Biochemist: The starting design is an 87-residue minibinder against a single-stranded DNA-binding protein from Rountreeviridae.

The target sequence is: MALQFNTIGFINFNKDYNKVLKSGAITVSFTSSTKNKDGEYETQYFNGLIPAKLAQHVKPFLNKELVKISGIASQAQKGYINFTILEVQQYKKETKSDVTDNDLPF

The binder starts as: SSEAAEAEFRAALAAVMPEIRGDPELRAFYARVMQRPRAYVRQFMQLQQQMMQQNGGELDPATLKRLARFFLEIEAQNRARLREARQ

Predicted complex (target, then binder):
Amino acid sequence: MALQFNTIGFINFNKDYNKVLKSGAITVSFTSSTKNKDGEYETQYFNGLIPAKLAQHVKPFLNKELVKISGIASQAQKGYINFTILEVQQYKKETKSDVTDNDLPF
Amino acid sequence: SSEAAEAEFRAALAAVMPEIRGDPELRAFYARVMQRPRAYVRQFMQLQQQMMQQNGGELDPATLKRLARFFLEIEAQNRARLREARQ
């Protein structure tokens, strides 16, 4: 069983750093943010792979608003971690009364 | 080696300064980062590791400079978009 992940973040694609592979898969940089002790957001950046079968669905979300991102993580060569994105959904902000946890991106 | 990573980060950012001198938004964020580089160095290293994985090795100084500029642009955008999303 692969390690599963879920986060709310941005999916960033920049042609200087990301690629569309021959298979049609897309490499991306996706984010996850948490509040620190000073109340400021700290953003983490992760390597993501969008499989070819999901690419058309995800393209409208690239470099756009905050999205729900889920998938699996696996070890790669040299200790790197590969994050394969398996689902991307629109995110609508929740009411302020529902925000009580550092696991939320805002 | 957190001091070494911070020194590398500061050097990469300093190399970007001539290119952003005429961009007030990037200069403001650059100043904010340089006031507290330890708060941002981990985020930069994560992007650096992404590029090293794709590149198959260490980054040369020119690539590191381009990455530092990318970091300033995308982190500033992410922070602005996070504030907008909270509203």
């Amino acid at each position: 069983m692969a390690l599963q992940f879920n986060t709310i973040g941005f999916i960033n694609f920049n042609k200087d750093y990301n690629k569309v592979l021959k298979s049609g898969a897309i490499t991306v940089s996706f984010t996850s943010s948490t509040k620190n002790k000073d109340g400021e957001y700290e953003t983490q950046y992760f390597n993501g792979l969008i499989p070819a079968k999901l690419a058309q669905h995800v393209k409208p979300f690239l470099n756009k608003e905050l999205v729900k991102i889920s998938g699996i993580a696996s070890q790669a060569q040299k200790g790197y971690i590969n994050f394969t994105i398996l689902e991307v959904q629109q995110y609508k902000k929740e009411t302020k009364s529902d925000v009580t946890d550092n696991d939320l991106p805002f | 080696s957190s001091e070494a990573a911070e020194a590398e980060f500061r050097a990469a950012l300093a190399a970007v300064m001539p290119e952003i001198r005429g961009d007030p938004e990037l200069r403001a964020f650059y100043a904010r980062v340089m006031q507290r580089p330890r708060a941002y160095v981990r985020q930069f290293m994560q992007l650096q590791q992404q590029m090293m994985q794709q590149n198959g090795g260490e980054l040369d100084p020119a690539t590191l400079k381009r990455l530092a500029r990318f970091f300033l642009e995308i982190e500033a955008q992410n922070r602005a978009r996070l504030r907008e999303a909270r509203q």

How does it sit?

Structural biologist: It is helical, with no reliable placement on the target. Every structure and outcome here is computed, and none is measured in a lab.

Biochemist: What does the binder substitution T63E do?

Structural biologist: Thr63, in helix 4, has no assignable partners. The design ranks about the same and remains unplaced, so the starting sequence stays the parent, the one we build on and compare against.

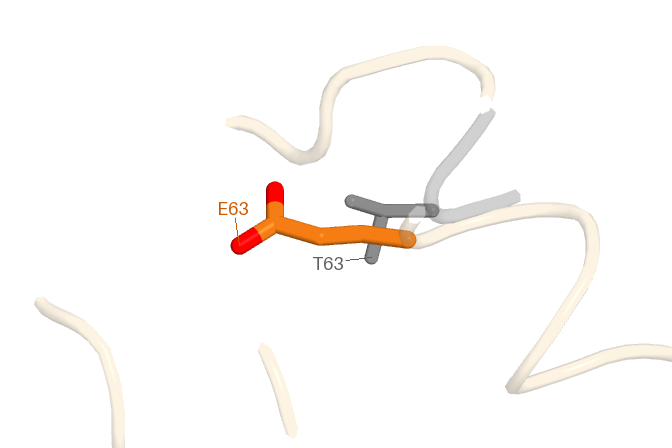
T63E, with the old side chain gray and the new one orange; target residues, blue in close-ups, are too distant to appear here. Throughout, dashed lines are the polar contacts of just the one model drawn; the text counts only contacts that most of the models share.

Biochemist: And A28R/F70W?

Structural biologist: Ala28 in helix 2 and Phe70 in helix 4 likewise have no defined contacts. This design ranks better and becomes the parent. The binder now settles, with Trp70 against target Asn12, Phe13, Asn14 and Tyr17, while Arg28 finds no consistent partner. The larger ring plausibly anchors it, though the two substitutions aren't separated.

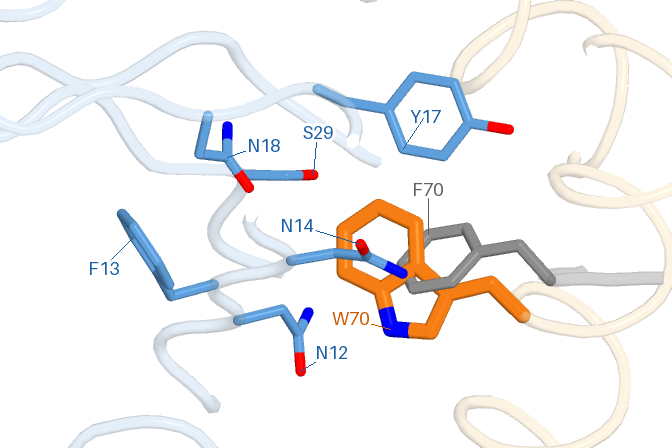
F70W beside target Asn12, Phe13, Asn14 and Tyr17.

Biochemist: What about E84D?

Structural biologist: Glu84, in helix 4, only grazes target Lys93. The ranking is essentially unchanged, and the parent stays. Asp84 makes no lasting contact, suggesting a peripheral position. Elsewhere, binder Gln46 meets target Gln44, and binder Arg66 loses its salt bridge to target Asp16.

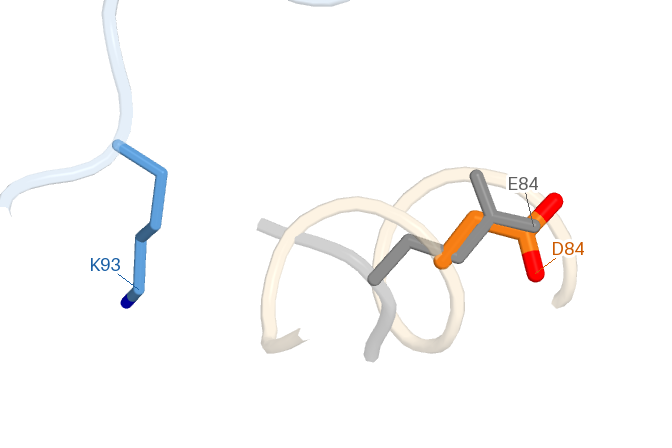
E84D with target Lys93.

Biochemist: How does L67M fare?

Structural biologist: Leu67, in helix 4, rests on target Tyr17 and hydrogen-bonds to it through its own backbone. Methionine scores far below the parent, leaving no dependable placement. Both are hydrophobic, so leucine's branched shape probably matters.

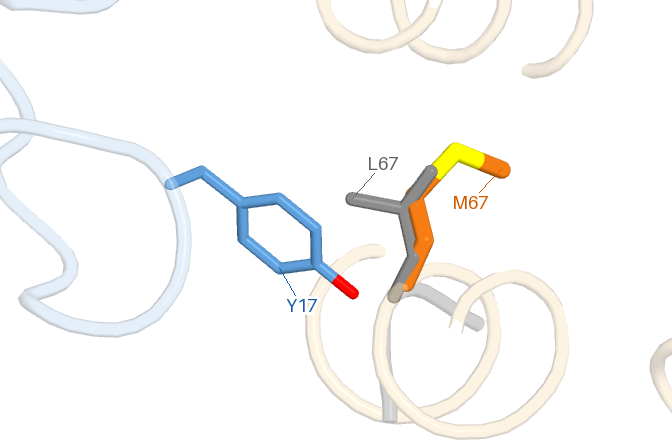
L67M with target Tyr17.

Biochemist: And R32K/W70N?

Structural biologist: Arg32, in helix 2, forms a salt bridge with target Glu40, and Trp70 covers the target's Asn12 to Tyr17 patch. The predicted loss is large, and the pose becomes uncertain. Lysine keeps the charge whereas asparagine gives up the ring, so I suspect position 70, but either could contribute.

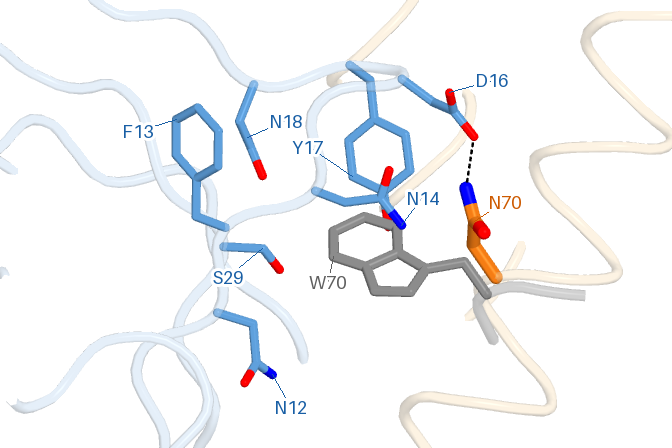
W70N among target Asn12, Phe13, Asn14 and Tyr17.

Biochemist: What happens with Q87G?

Structural biologist: Gln87, at the binder's tail, lies against target Ile8. Glycine comes out far ahead in the prediction and is carried forward. Its backbone hydrogen-bonds to target Lys35. Binder Arg86 also gains contact with target Leu66 and Tyr91, and binder Gln43 bonds to the backbone of target Thr43. Glycine's flexibility may let the tail settle more closely.

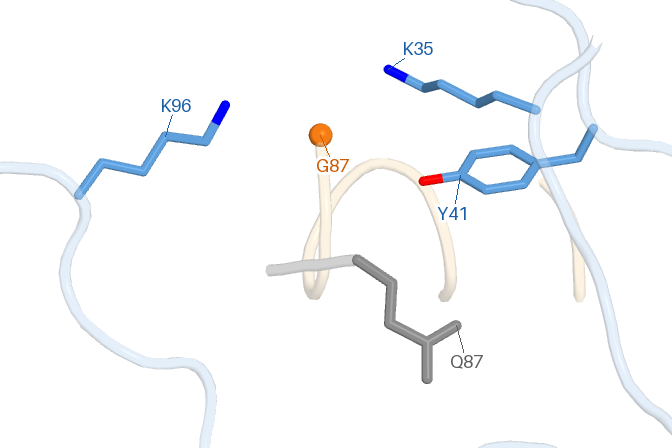
Q87G near target Lys35, Tyr41 and Lys96, with the old binder laid onto the new pose.

Biochemist: What about L47D/N78W?

Structural biologist: Leu47, in helix 3, touches target Tyr45, and Asn78, in helix 4, touches target Phe10. The pair ranks far worse, with no trustworthy pose. Burying a carboxylate could be costly, as could crowding in a tryptophan, and this design can't distinguish them.

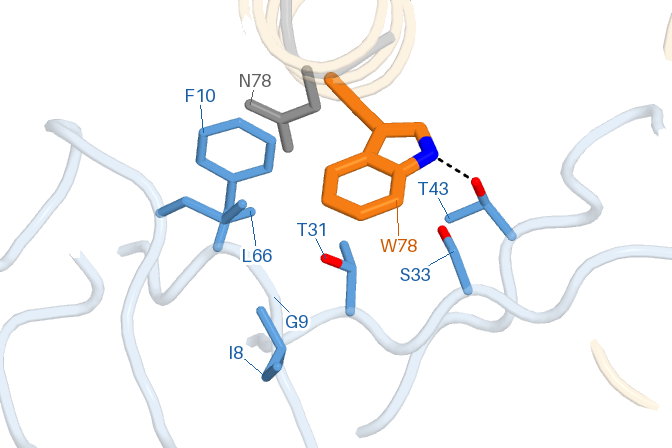
N78W near target Ile8, Phe10, Thr43 and Leu66.

Biochemist: And W70R/A85Y?

Structural biologist: Trp70 occupies its usual patch, while Ala85, in helix 4, meets target Tyr91. Together they are predicted to be highly damaging substitutions, and the binder loses its defined position. Trading the aromatic ring for a charge is a likely cause, although added bulk at 85 may also hurt.

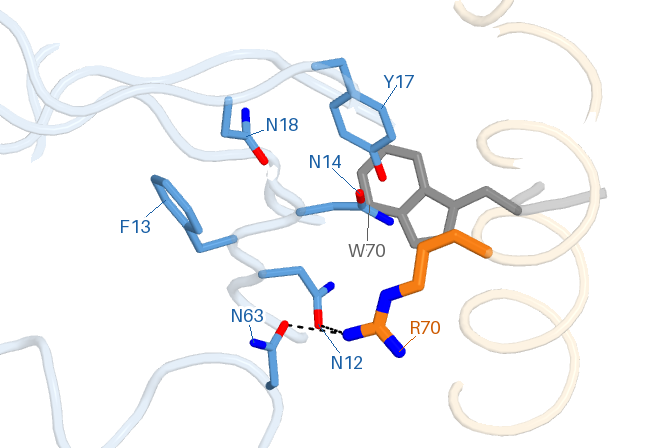
W70R beside target Asn12, Phe13, Asn14 and Tyr17.

Biochemist: How about R66Q/L82F?

Structural biologist: Both are in helix 4. Arg66 pairs with target Asp16, and Leu82 nestles among target Phe10, Tyr41 and Leu66. The design comes out far behind, without a reliable pose. The missing charge, an oversized ring, or both could explain it.

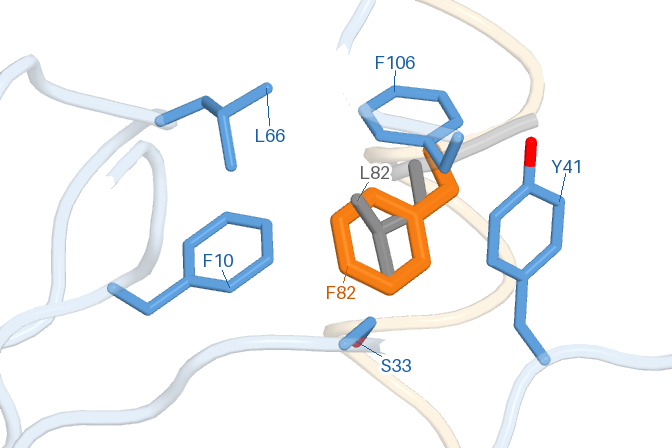
L82F among target Phe10, Tyr41 and Leu66.

Biochemist: And L82A?

Structural biologist: That trims the leucine from the same hydrophobic cluster. It ranks far worse, though a pose survives. Ala82 reaches only target Phe10. Binder Glu75, Asn78 and Arg81 gain hydrogen bonds, but Thr63, Arg66 and Trp70 lose contacts with target Tyr17, Asp16 and Phe13, respectively. Filling the cluster seems to help seat the whole helix.

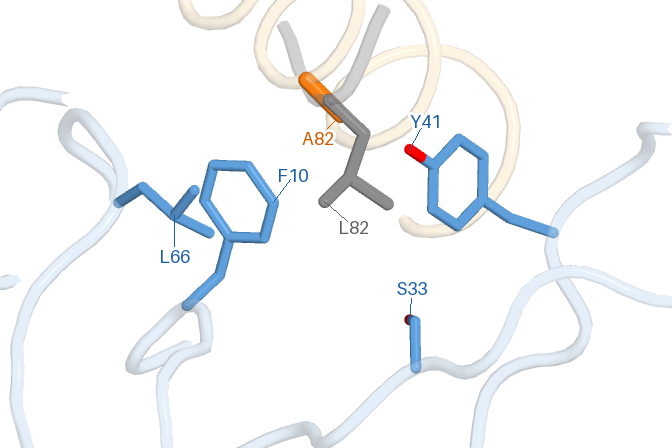
L82A with target Phe10, Ser33, Tyr41 and Leu66.

Biochemist: What does R32Y do?

Structural biologist: It replaces the arginine paired with target Glu40. The result is a large predicted loss, with the placement unresolved. Tyrosine cannot make a salt bridge, which suggests that this charge pair matters.

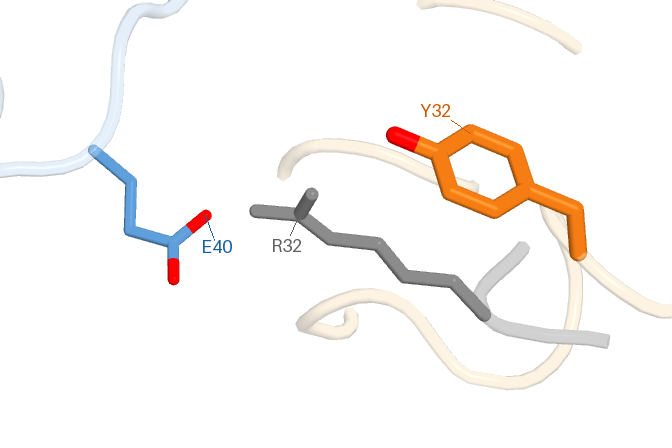
R32Y near target Glu40, with the variant laid onto the earlier design's pose.

Biochemist: And I74V?

Structural biologist: Ile74, in helix 4, presses against target Asn12 and Tyr45. Valine scores below the parent. It only brushes those residues, so losing a single carbon probably loosens the fit.

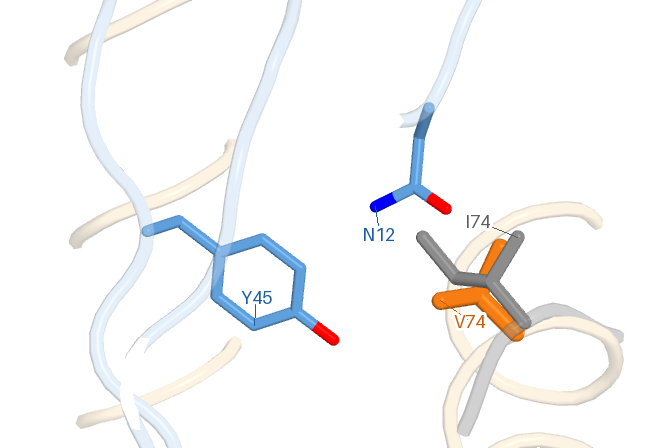
I74V with target Asn12 and Tyr45.

Biochemist: What about W70R alone?

Structural biologist: Trp70 still spans target Asn12, Phe13, Asn14 and Tyr17. Arginine ranks far worse and leaves no credible pose, so this substitution is damaging even without A85Y. A flexible, charged chain apparently cannot replace the broad ring.

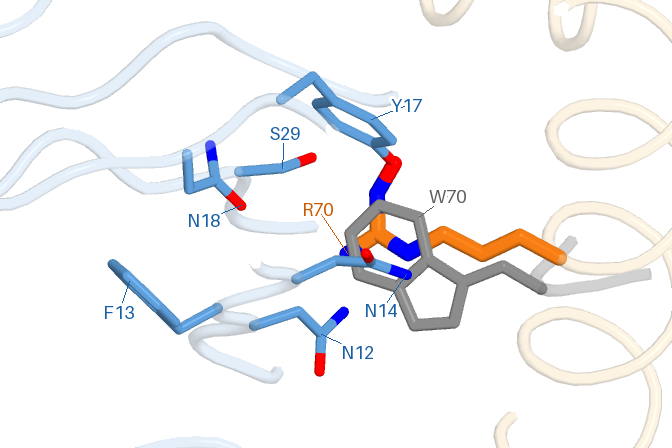
W70R near target Asn12, Phe13, Asn14 and Tyr17.

Biochemist: How does Q50I fare?

Structural biologist: Gln50, in helix 3, lies along target Tyr45, Phe46 and Asn47, hydrogen-bonding to target Ser29 and the Tyr45 backbone. Isoleucine is predicted to be advantageous and joins the parent. It gives up those bonds but touches all the same residues. Binder Gln54 gains bonds to target Thr27 and the Val28 backbone, while binder Gln43 loses its bond to target Thr43, and Ile74 its contact with target Asn12. This strand surface seems to prefer nonpolar packing.

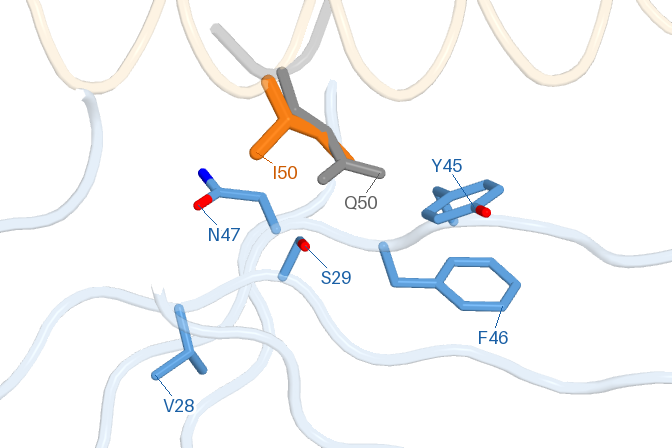
Q50I beside target Ser29, Tyr45, Phe46 and Asn47.

Biochemist: And I50E?

Structural biologist: Ile50 covers target Ser29 and Tyr45 through Asn47. Glutamate falls far behind in the prediction. It still touches target Phe46 and Asn47 and hydrogen-bonds to the latter, but leaves Ser29 and Tyr45. Binder Gln54 also stops packing against target Thr27, and Asn55 lets go of target Tyr17. The new bonds probably don't repay the cost of partly burying a charge.

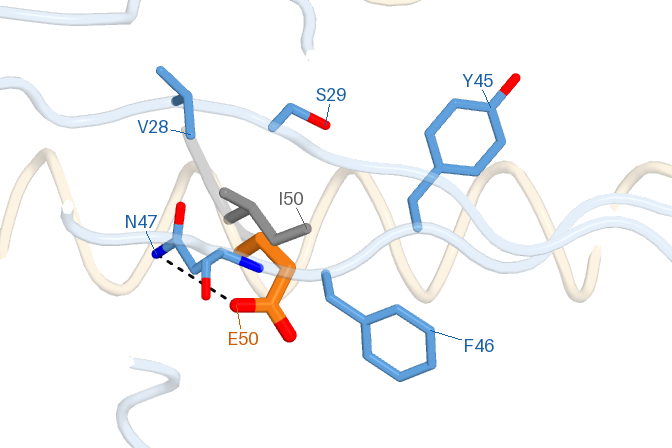
I50E beside target Ser29, Tyr45, Phe46 and Asn47.

Biochemist: What happens with M51V?

Structural biologist: Met51, in helix 3, leans on target Tyr17. Valine brings a predicted gain, making this the new parent. It keeps that contact, while binder Gln53 bonds to target Asn47 and Ile74 regains target Asn12. Binder Ile50 and Asn55 stop packing against target Ser29 and Tyr17, respectively. A compact side chain may help the helices seat, but these mixed changes don't settle the reason.

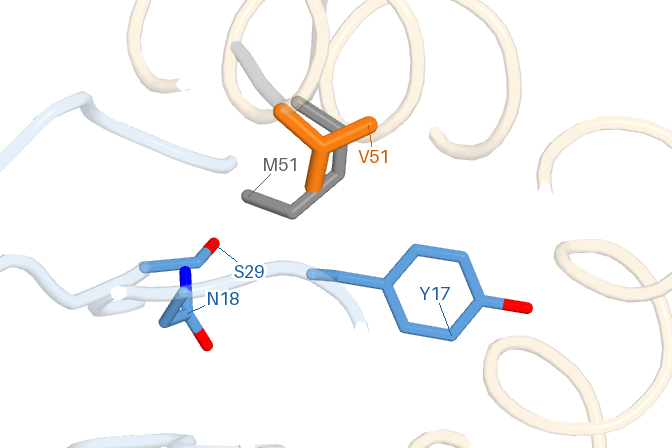
M51V with target Tyr17, Asn18 and Ser29.

Biochemist: What about Q54E/W70R?

Structural biologist: Gln54, in helix 3, hydrogen-bonds to target Asn18, Thr27, Asn47 and the Val28 backbone, and Trp70 holds its patch beside target Tyr17. The design scores far below the parent, with no settled pose. W70R was already damaging alone, so this says little about Glu54.

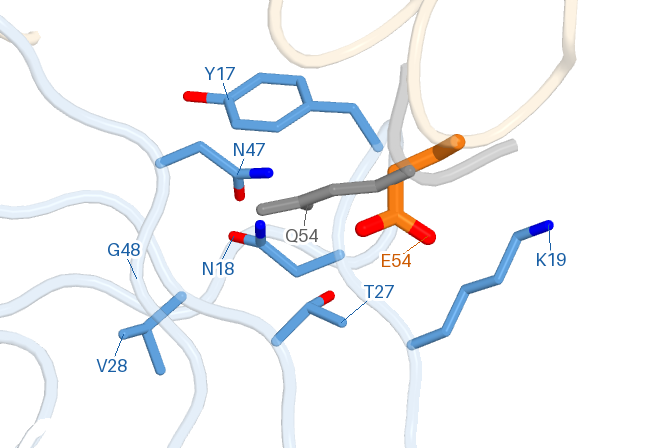
Q54E among target Asn18, Thr27, Val28 and Asn47.

Biochemist: And Q54H?

Structural biologist: Gln54 makes those same bonds and also rests against target Thr27. Histidine ranks far worse, and the binder can't be placed reliably. Its rigid ring probably cannot reproduce the reach and the donor and acceptor geometry of glutamine's amide.

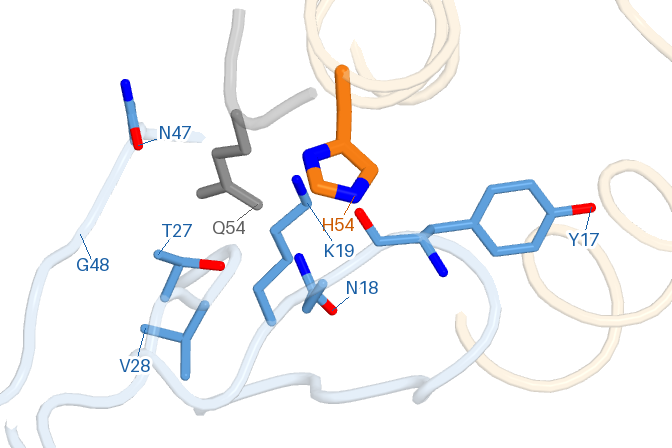
Q54H near target Asn18, Thr27, Val28 and Asn47, with the variant laid onto the earlier design's pose.

Biochemist: Which design is best overall?

Structural biologist: The one carrying A28R/Q50I/M51V/F70W/Q87G. It ranks far better than the start and has a confidently predicted interface.

Its sequence is: SSEAAEAEFRAALAAVMPEIRGDPELRRFYARVMQRPRAYVRQFMQLQQIVMQQNGGELDPATLKRLARWFLEIEAQNRARLREARG

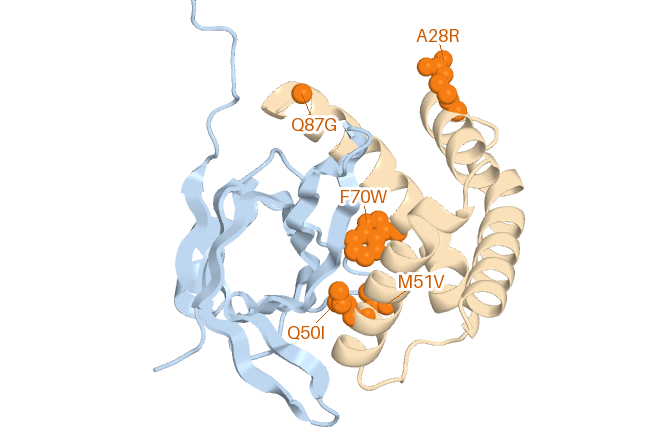
The whole final complex, with the target pale blue, the binder pale orange and side chains that differ from the start as orange spheres.

Biochemist: So what does this target want from a binder?

Structural biologist: The predictions favor close-fitting hydrophobic side chains on helices 3 and 4, laid over the target's aromatic residues. Around target Tyr17, that means a broad Trp70, a branched Leu67 and a compact Val51. Target Tyr45 takes the binder's Leu47, Ile50 and Ile74, while the cluster of target Phe10, Tyr41 and Leu66 takes Leu82.

They also favor specific polar partners: Arg32 for target Glu40, the Gln54 amide for target Asn18, Thr27, Val28 and Asn47, and a terminal Gly87 whose backbone reaches target Lys35. Position 84 looks more forgiving, and Arg28 has no evident interface role.

They argue against glutamate at 50, arginine at 70, smaller side chains at 74 or 82, methionine at 67, and rings in place of Arg32 or Gln54. At positions 50 and 82, the designs that trade snug nonpolar packing for new hydrogen bonds come out well behind.